# A helical minibinder against a DUF3168 domain-containing protein

Our starting design is a 67-residue minibinder with three helices, and its target is a DUF3168 domain-containing protein. At the outset, the prediction cannot settle on where the binder sits.

Here is the target: MSLPTFDTARDEIQGLFKARWDAETPAVNGGVVPRVEWQGVDAQTPPPVGAPWARVTVRHSNTPVHTLAPAGSRRFTRTGLVTVQVFTPTIDGGGLSLAEKLATIARNAYEGRGTASGIWFRNARIQEIGLDPAGWYQMNVLVEFQYDERR

And here is the starting design: SIVEELREAFEEALESNEEEAWEDLLERIDIYLEMSEELNFFSKEEVQELEELYEKAEKIYYERFAQ

The predicted pose of the binder on its target:
Amino acid sequence: MSLPTFDTARDEIQGLFKARWDAETPAVNGGVVPRVEWQGVDAQTPPPVGAPWARVTVRHSNTPVHTLAPAGSRRFTRTGLVTVQVFTPTIDGGGLSLAEKLATIARNAYEGRGTASGIWFRNARIQEIGLDPAGWYQMNVLVEFQYDERR
Amino acid sequence: SIVEELREAFEEALESNEEEAWEDLLERIDIYLEMSEELNFFSKEEVQELEELYEKAEKIYYERFAQ
């Protein structure tokens, strides 16, 4: 059984999102999967004109090295936050409904779930940000995650 | 709200006074502050409230468990 490591956990968390997003968003977005900006990959690309999109960010927190187990069996608890920022274009206030549907799909990718490798998620929530001056409606999905890393 | 939930977690940690509860609370506040700094999703007031909560929790943790 392969336990999560710092190196692989981000990929697993992102993979859960991508799988659910790709599968479910076409039904609410006219058959089209909204563009996803991944952390550290395409930060300079401008947002799409008149189409919804999302940005996914994963951040680990520090965890103290503390265990009673011998070296090589030590458990390191890793925690962090995954954030999905959902942006929908506004048309006379019409972007909220789509943002809610997209944010719900993103939240459901994690809510009450865990990976086979042992990453689990808690406190998944939708945070409404609202209209911005650039013409986007924004909702955030915030999800705490935790896993044990052994080495 | 996230701030309200973290305040509730602070009160729960006071009641239980377990070292792991305080450690978990400190880690949660820290990651929310770090992510908010990068993505700017908390107001200045929310950031200040969380920073104050962190300082209070850190002081209690140090006084009770760091010795």
């Amino acid at each position: 059984m392969s336990l999560p490591t710092f190196d692989t956990a981000r990929d697993e968390i992102q993979g859960l999102f991508k799988a659910r997003w790709d599968a479910e968003t076409p039904a609410v977005n006219g058959g089209v999967v909204p563009r996803v900006e991944w952390q550290g990959v395409d930060a300079q690309t401008p947002p799409p004109v008149g189409a919804p999109w999302a940005r996914v960010t994963v951040r680990h927190s520090n965890t103290p090295v503390h265990t009673l187990a011998p070296a090589g069996s030590r458990r390191f608890t890793r925690t962090g936050l995954v954030t999905v920022q959902v942006f929908t274009p506004t048309i006379d206030g019409g972007g909220l409904s789509l943002a809610e549907k997209l944010a719900t799909i993103a939240r459901n990718a994690y809510e009450g779930r865990g990976t086979a490798s042992g990453i689990w998620f808690r406190n998944a929530r939708i945070q409404e940000i609202g209209l911005d001056p650039a013409g986007w409606y924004q909702m955030n999905v915030l999800v705490e995650f935790q896993y044990d890393e052994r080495r | 709200s996230i701030v309200e939930e973290l305040r509730e977690a602070f009160e729960e940690a006071l009641e239980s006074n377990e070292e792991e509860a305080w450690e978990d609370l400190l880690e949660r506040i820290d990651i929310y502050l770090e992510m908010s700094e990068e993505l700017n999703f908390f107001s200045k007031e929310e950031v200040q409230e969380l920073e104050e909560l962190y300082e209070k929790a850190e002081k209690i943790y140090y006084e009770r468990f760091a010795q």

Every structure and every effect on binding that follows is computed, and none has been measured. We compare each new design with the best so far, which we call the working design. Substitutions are always in the binder.

## Helix 2 and the loop beyond it

We begin with Phe42→Leu, which is predicted to help binding. The complex now has a defined arrangement, yet Leu42, in the loop after helix 2, makes no lasting contact with the target. The smaller side chain may act indirectly, through the shape of the loop, but the contacts do not tell us. This becomes our working design.

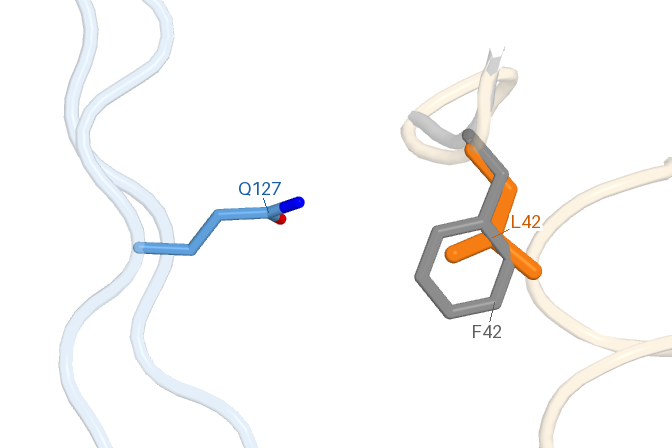
Phe42→Leu near target Gln127, with the old side chain gray, the new one orange and target residues blue, as in all the close-ups. These views use one predicted model apiece and draw its polar contacts as dashes; the discussion ignores those that don't recur across predictions.

Next is Ile31→Val/Leu39→Lys: a worse binder, by prediction. Both positions are on helix 2. Ile31 lies against the target's Arg59, His60, Ser61, Gly80 and Leu81, while Leu39 rests on its Thr57, Thr83 and Gln85. With the pair changed, the binder has no reliable placement. Putting a charge where leucine covers the target's strands could be costly, though this design cannot separate the two substitutions. We keep neither.

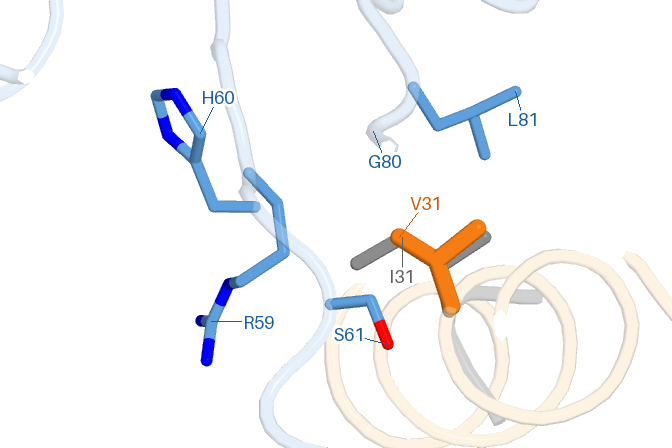
Ile31→Val with target Arg59, His60, Ser61, Gly80 and Leu81.

Arg28→Glu/Glu34→Trp likely makes the binder much looser. Arg28 forms a salt bridge with the target's Glu144, despite the nearby positive charge of target Arg122. Glu34 only grazes target Arg59, His60 and Asn62. After the change, the prediction no longer finds a clear position for the binder. Glutamate at 28 could repel its former partner, but the bulky tryptophan may also be responsible. Both are dropped.

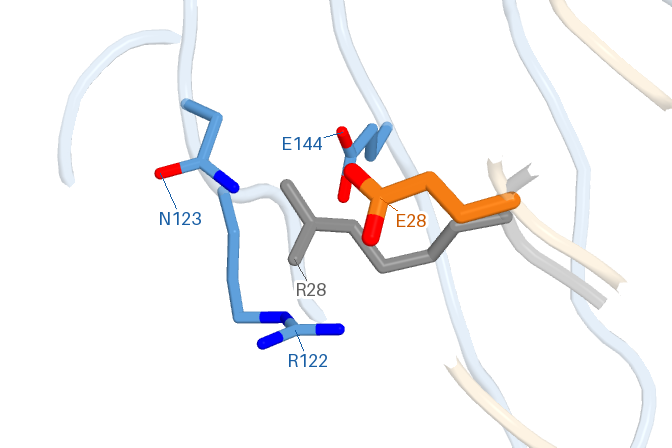
Arg28→Glu with target Arg122, Asn123 and Glu144.

## The chain termini

With Gln67→His, the predicted hold on the target is essentially unchanged. This is the binder's last residue, and neither side chain keeps up any contact with the target. Gln67 stays.

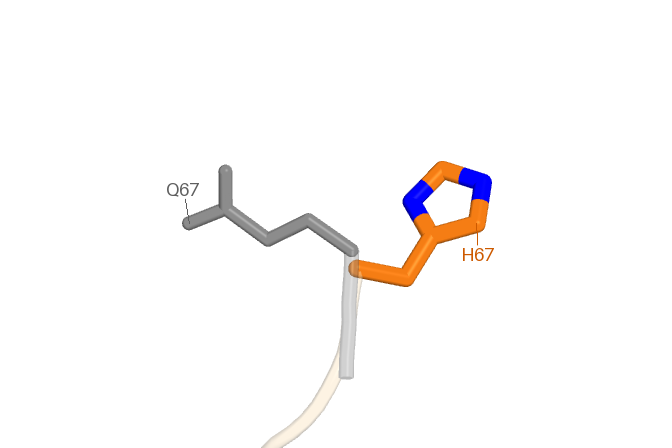
Gln67→His, with no target residue close enough to draw.

At the other end, in helix 1, Ile2→Tyr is computed to hurt binding badly. Isoleucine leans against the target's Arg125, whose side chain offers a nonpolar stretch beneath its charged tip. With tyrosine, the binder's placement becomes uncertain, perhaps because a large, flat ring fits poorly there. We keep isoleucine.

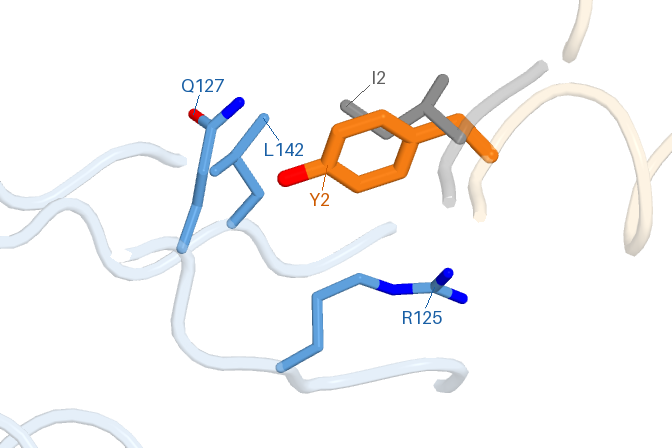
Ile2→Tyr with target Arg125, Gln127 and Leu142.

At the same position, Ile2→Arg gives a far worse predicted binder. Again a defined complex is lost along with the isoleucine. Arginine could repel target Arg125, but neutral tyrosine also fares badly, so the shared explanation is more likely a need for a compact, nonpolar side chain. Ile2 remains.

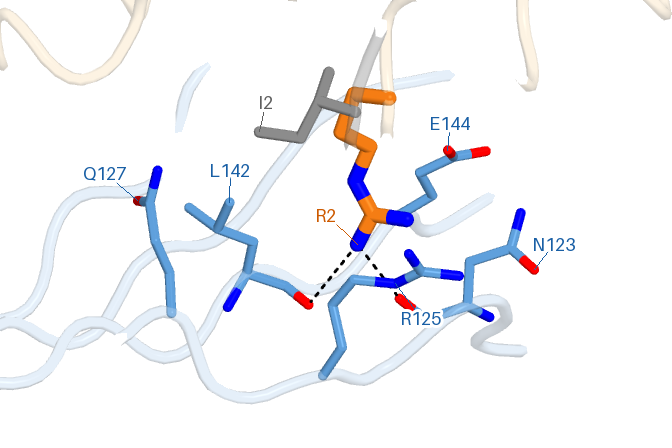
Ile2→Arg with target Asn123, Arg125, Gln127, Leu142 and Glu144.

## Along helix 2

Leu26→Phe probably makes the binder looser. Leucine touches Val65 in a target loop, whereas phenylalanine finds no consistent partner. The binder's Asp30 also loses touch with target Thr63, and the binder's Glu5 comes close to the like charge of target Glu144. The ring seems to shift the binder rather than add useful surface, and we leave it out.

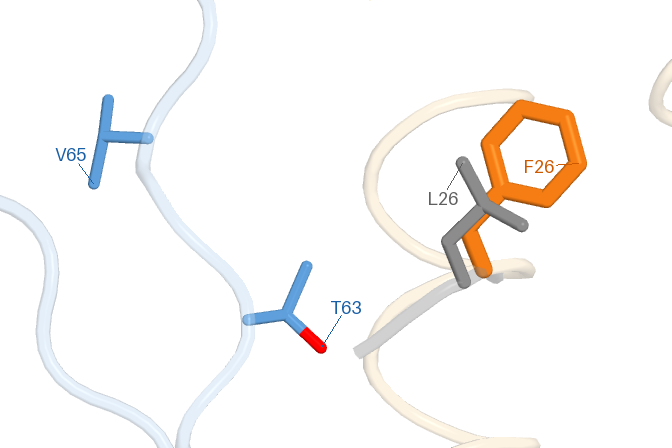
Leu26→Phe with target Thr63 and Val65.

With Glu38→Arg, the modelled hold loosens. Glutamate makes a salt bridge with the target's Arg59, and arginine puts a positive charge beside that same residue. The binder's Leu39 also comes away from target Thr57. Trading attraction for repulsion is a plausible cause, and Glu38 stays.

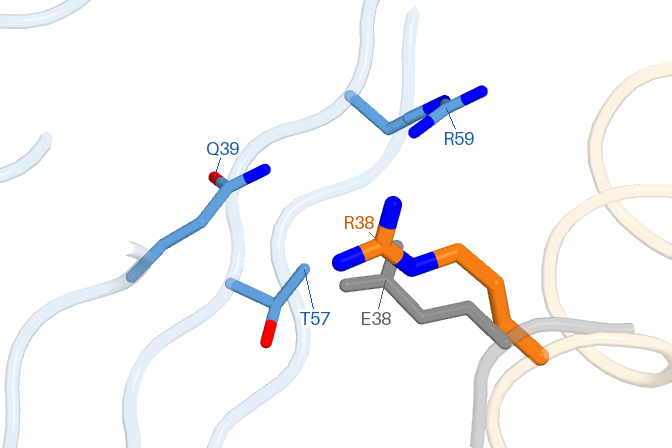
Glu38→Arg with target Gln39, Thr57 and Arg59.

Now consider Glu27→Gln, which is predicted to help binding. Glutamate sits against target Thr63 and His66 and hydrogen-bonds to Thr79. Glutamine keeps the Thr79 bond and the Thr63 contact, gives up His66, settles closer against Thr79 and Ser61, and adds a backbone hydrogen bond with Ser61. Its neutral amide can both donate and accept hydrogen bonds, which may suit this hydroxyl-rich patch better than a charge does. Gln27 joins the working design.

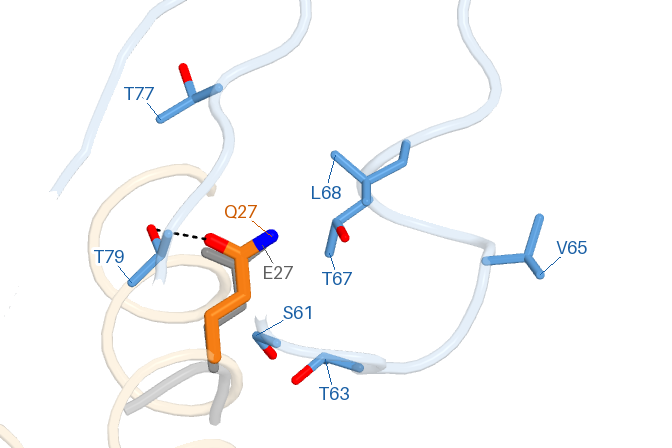
Glu27→Gln with target Ser61, Thr63, Val65, Thr67, Leu68, Thr77 and Thr79.

Then comes Arg28→Gly: a much worse binder in the prediction. Glycine has no side chain to pair with target Glu144, and the binder loses its defined position. Because this substitution stands alone, it shows that the prediction depends on position 28. The lost salt bridge would fit both designs that replace this arginine, although glycine may also weaken the helix. We retain Arg28.

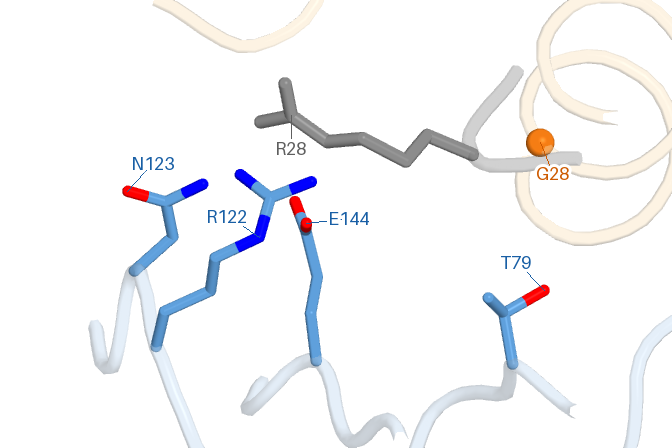
Arg28→Gly with target Thr79, Arg122, Asn123 and Glu144.

## Helices 1 and 2 against the target's strands

Glu5→Lys is expected to make the binder far looser. In helix 1, glutamate forms a salt bridge with the target's Arg125, while lysine merely brushes Arg125 and Asn123. This site appears to favor a negative charge, so lysine is discarded.

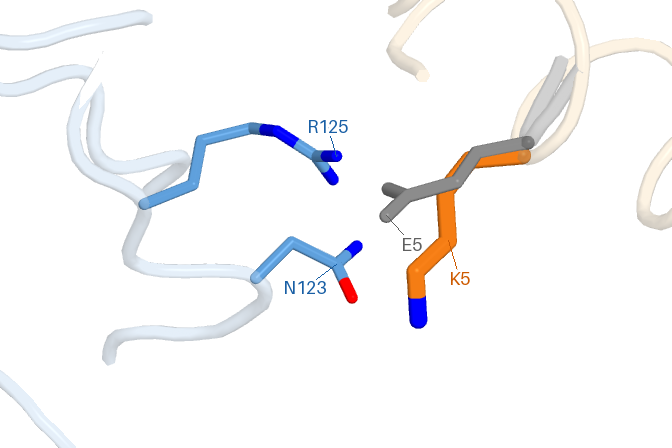
Glu5→Lys with target Asn123 and Arg125.

With Glu5→Asp/Ile31→Val, the predicted hold tightens. Aspartate preserves the salt bridge to target Arg125 on a shorter side chain. Valine keeps isoleucine's contacts with target Ser61, Gly80 and Leu81, and touches Arg59 in place of His60. The binder's Met35 also gains contact with target Val58.

The shorter side chains may let the helices seat more closely, but we cannot credit either one alone. Valine also appeared in the earlier pair with Lys39, which casts suspicion on that lysine, although the background has since changed. Asp5 and Val31 both go forward.

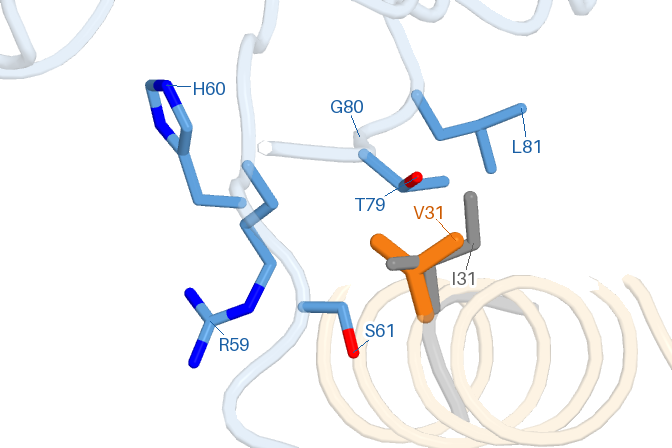
Ile31→Val with target Arg59, His60, Ser61, Thr79, Gly80 and Leu81.

Tyr32→His is calculated to hurt binding. Both rings lie against target Leu81 and Glu144, but only tyrosine hydrogen-bonds to Glu144. Other contacts go too: binder Met35 parts from target Val58, binder Leu39 from target Thr57, and binder Phe41 from target Gln127. Tyrosine's reach and hydroxyl group may steady this whole stretch, so we keep it.

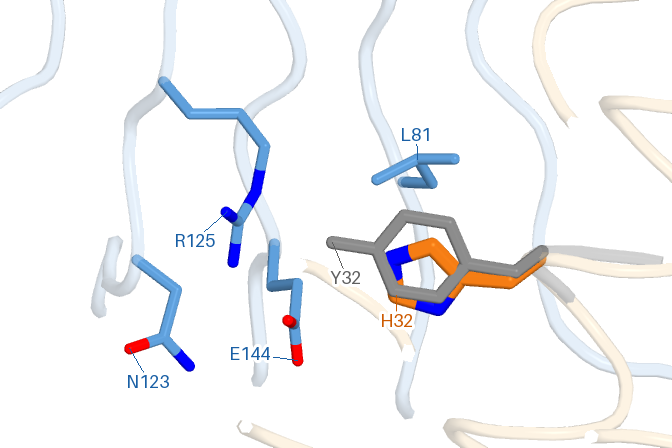
Tyr32→His with target Leu81, Asn123, Arg125 and Glu144.

Next, Val31→Arg/Glu38→Gln yields a far worse predicted binder. Valine nestles against target Arg59, Ser61, Gly80 and Leu81, and Glu38 pairs with Arg59. After the change, no dependable arrangement emerges. A long, positive side chain could crowd the valine's site, while glutamine removes the charge that complements Arg59. Either or both could matter, and neither is kept.

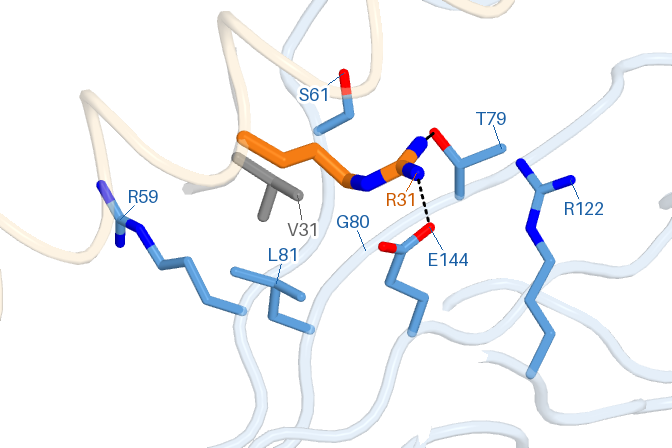
Val31→Arg with target Arg59, Ser61, Thr79, Gly80, Leu81, Arg122 and Glu144.

## The edges of helix 2

Glu19→Gln likely leaves the binder neither tighter nor looser. Near the start of the helix, glutamate just skims target His66 and Leu68, and glutamine has no persistent contact. The charge seems to matter little this far out, and Glu19 stays.

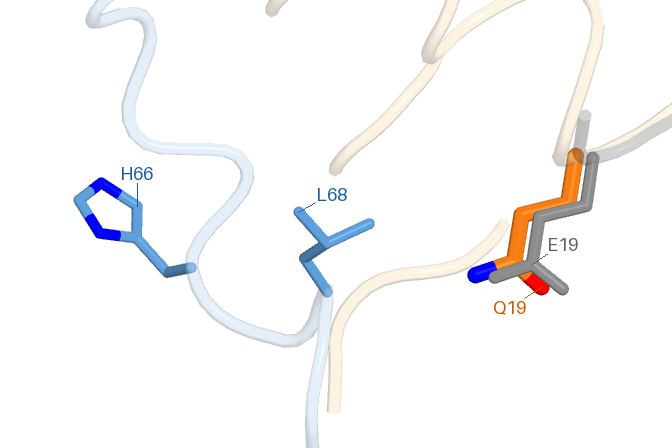
Glu19→Gln with target His66 and Leu68.

With Trp22→Phe/Asn40→Gly, the computed hold is about the same. Position 22 is in helix 2 and position 40 is in the following loop. Neither engages the target consistently, before or after, so the working design stands.

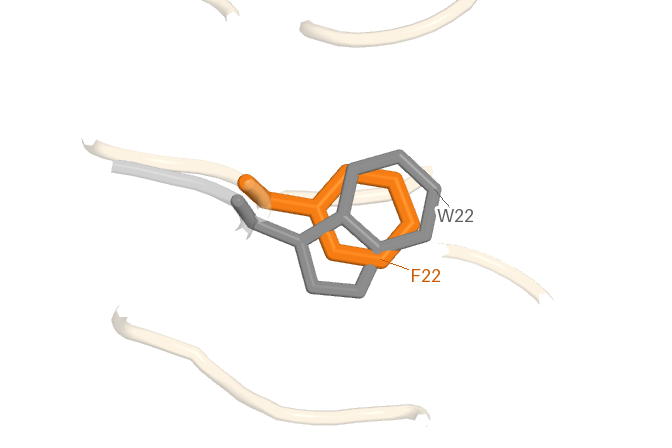
Trp22→Phe, with no target residue near enough to be shown.

## What the target asks of a binder

The best design carries Glu5→Asp/Glu27→Gln/Ile31→Val/Phe42→Leu. It is predicted to bind far better than the start, and its interface is now modelled with confidence.

Its sequence is: SIVEDLREAFEEALESNEEEAWEDLLQRIDVYLEMSEELNFLSKEEVQELEELYEKAEKIYYERFAQ

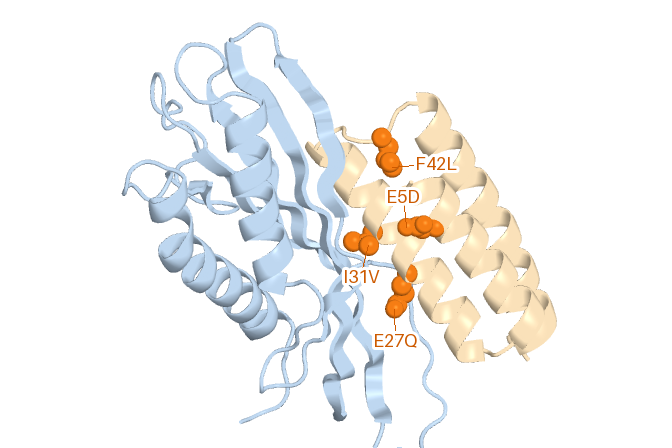
The whole final complex, with the target pale blue, the binder pale orange and side chains that differ from the start as orange spheres.

The predictions favor a helix laid across the target's strands, with a largely nonpolar center. On the binder, that means a compact side chain such as Val31 over target Gly80 and Leu81, followed by Met35 and Leu39 near target Thr57 and Thr83. Tyr32 supplies both a ring against target Leu81 and a hydrogen bond to Glu144. From helix 1, Ile2 provides an aliphatic contact with target Arg125.

Around that center, they favor matched charges: acidic residues at binder positions 5 and 38 for target Arg125 and Arg59, and arginine at 28 for target Glu144. Near target Ser61 and Thr79, neutral Gln27 is preferred to glutamate. Leucine is favored over phenylalanine at 42, for reasons the contacts leave open.

Other binder residues contribute to the final model without having been tested alone. Glu20 and Asp24 pair with target Arg75 and Arg122. Asp30, Glu34 and Tyr54 hydrogen-bond to the target loop running from Ser61 to Thr63, and Phe41 rests on target Gln127 and Leu142.

The predictions argue against positive charges at binder positions 5 and 38, tyrosine or arginine at 2, phenylalanine at 26, histidine at 32, and giving up Arg28. Arginine at 31 and lysine at 39 are suspect, though each appears only in a pair. The substitutions tried at 19, 22, 40 and 67 make little predicted difference, so the favored design depends mainly on close fit and complementary charge where helices 1 and 2 meet the target.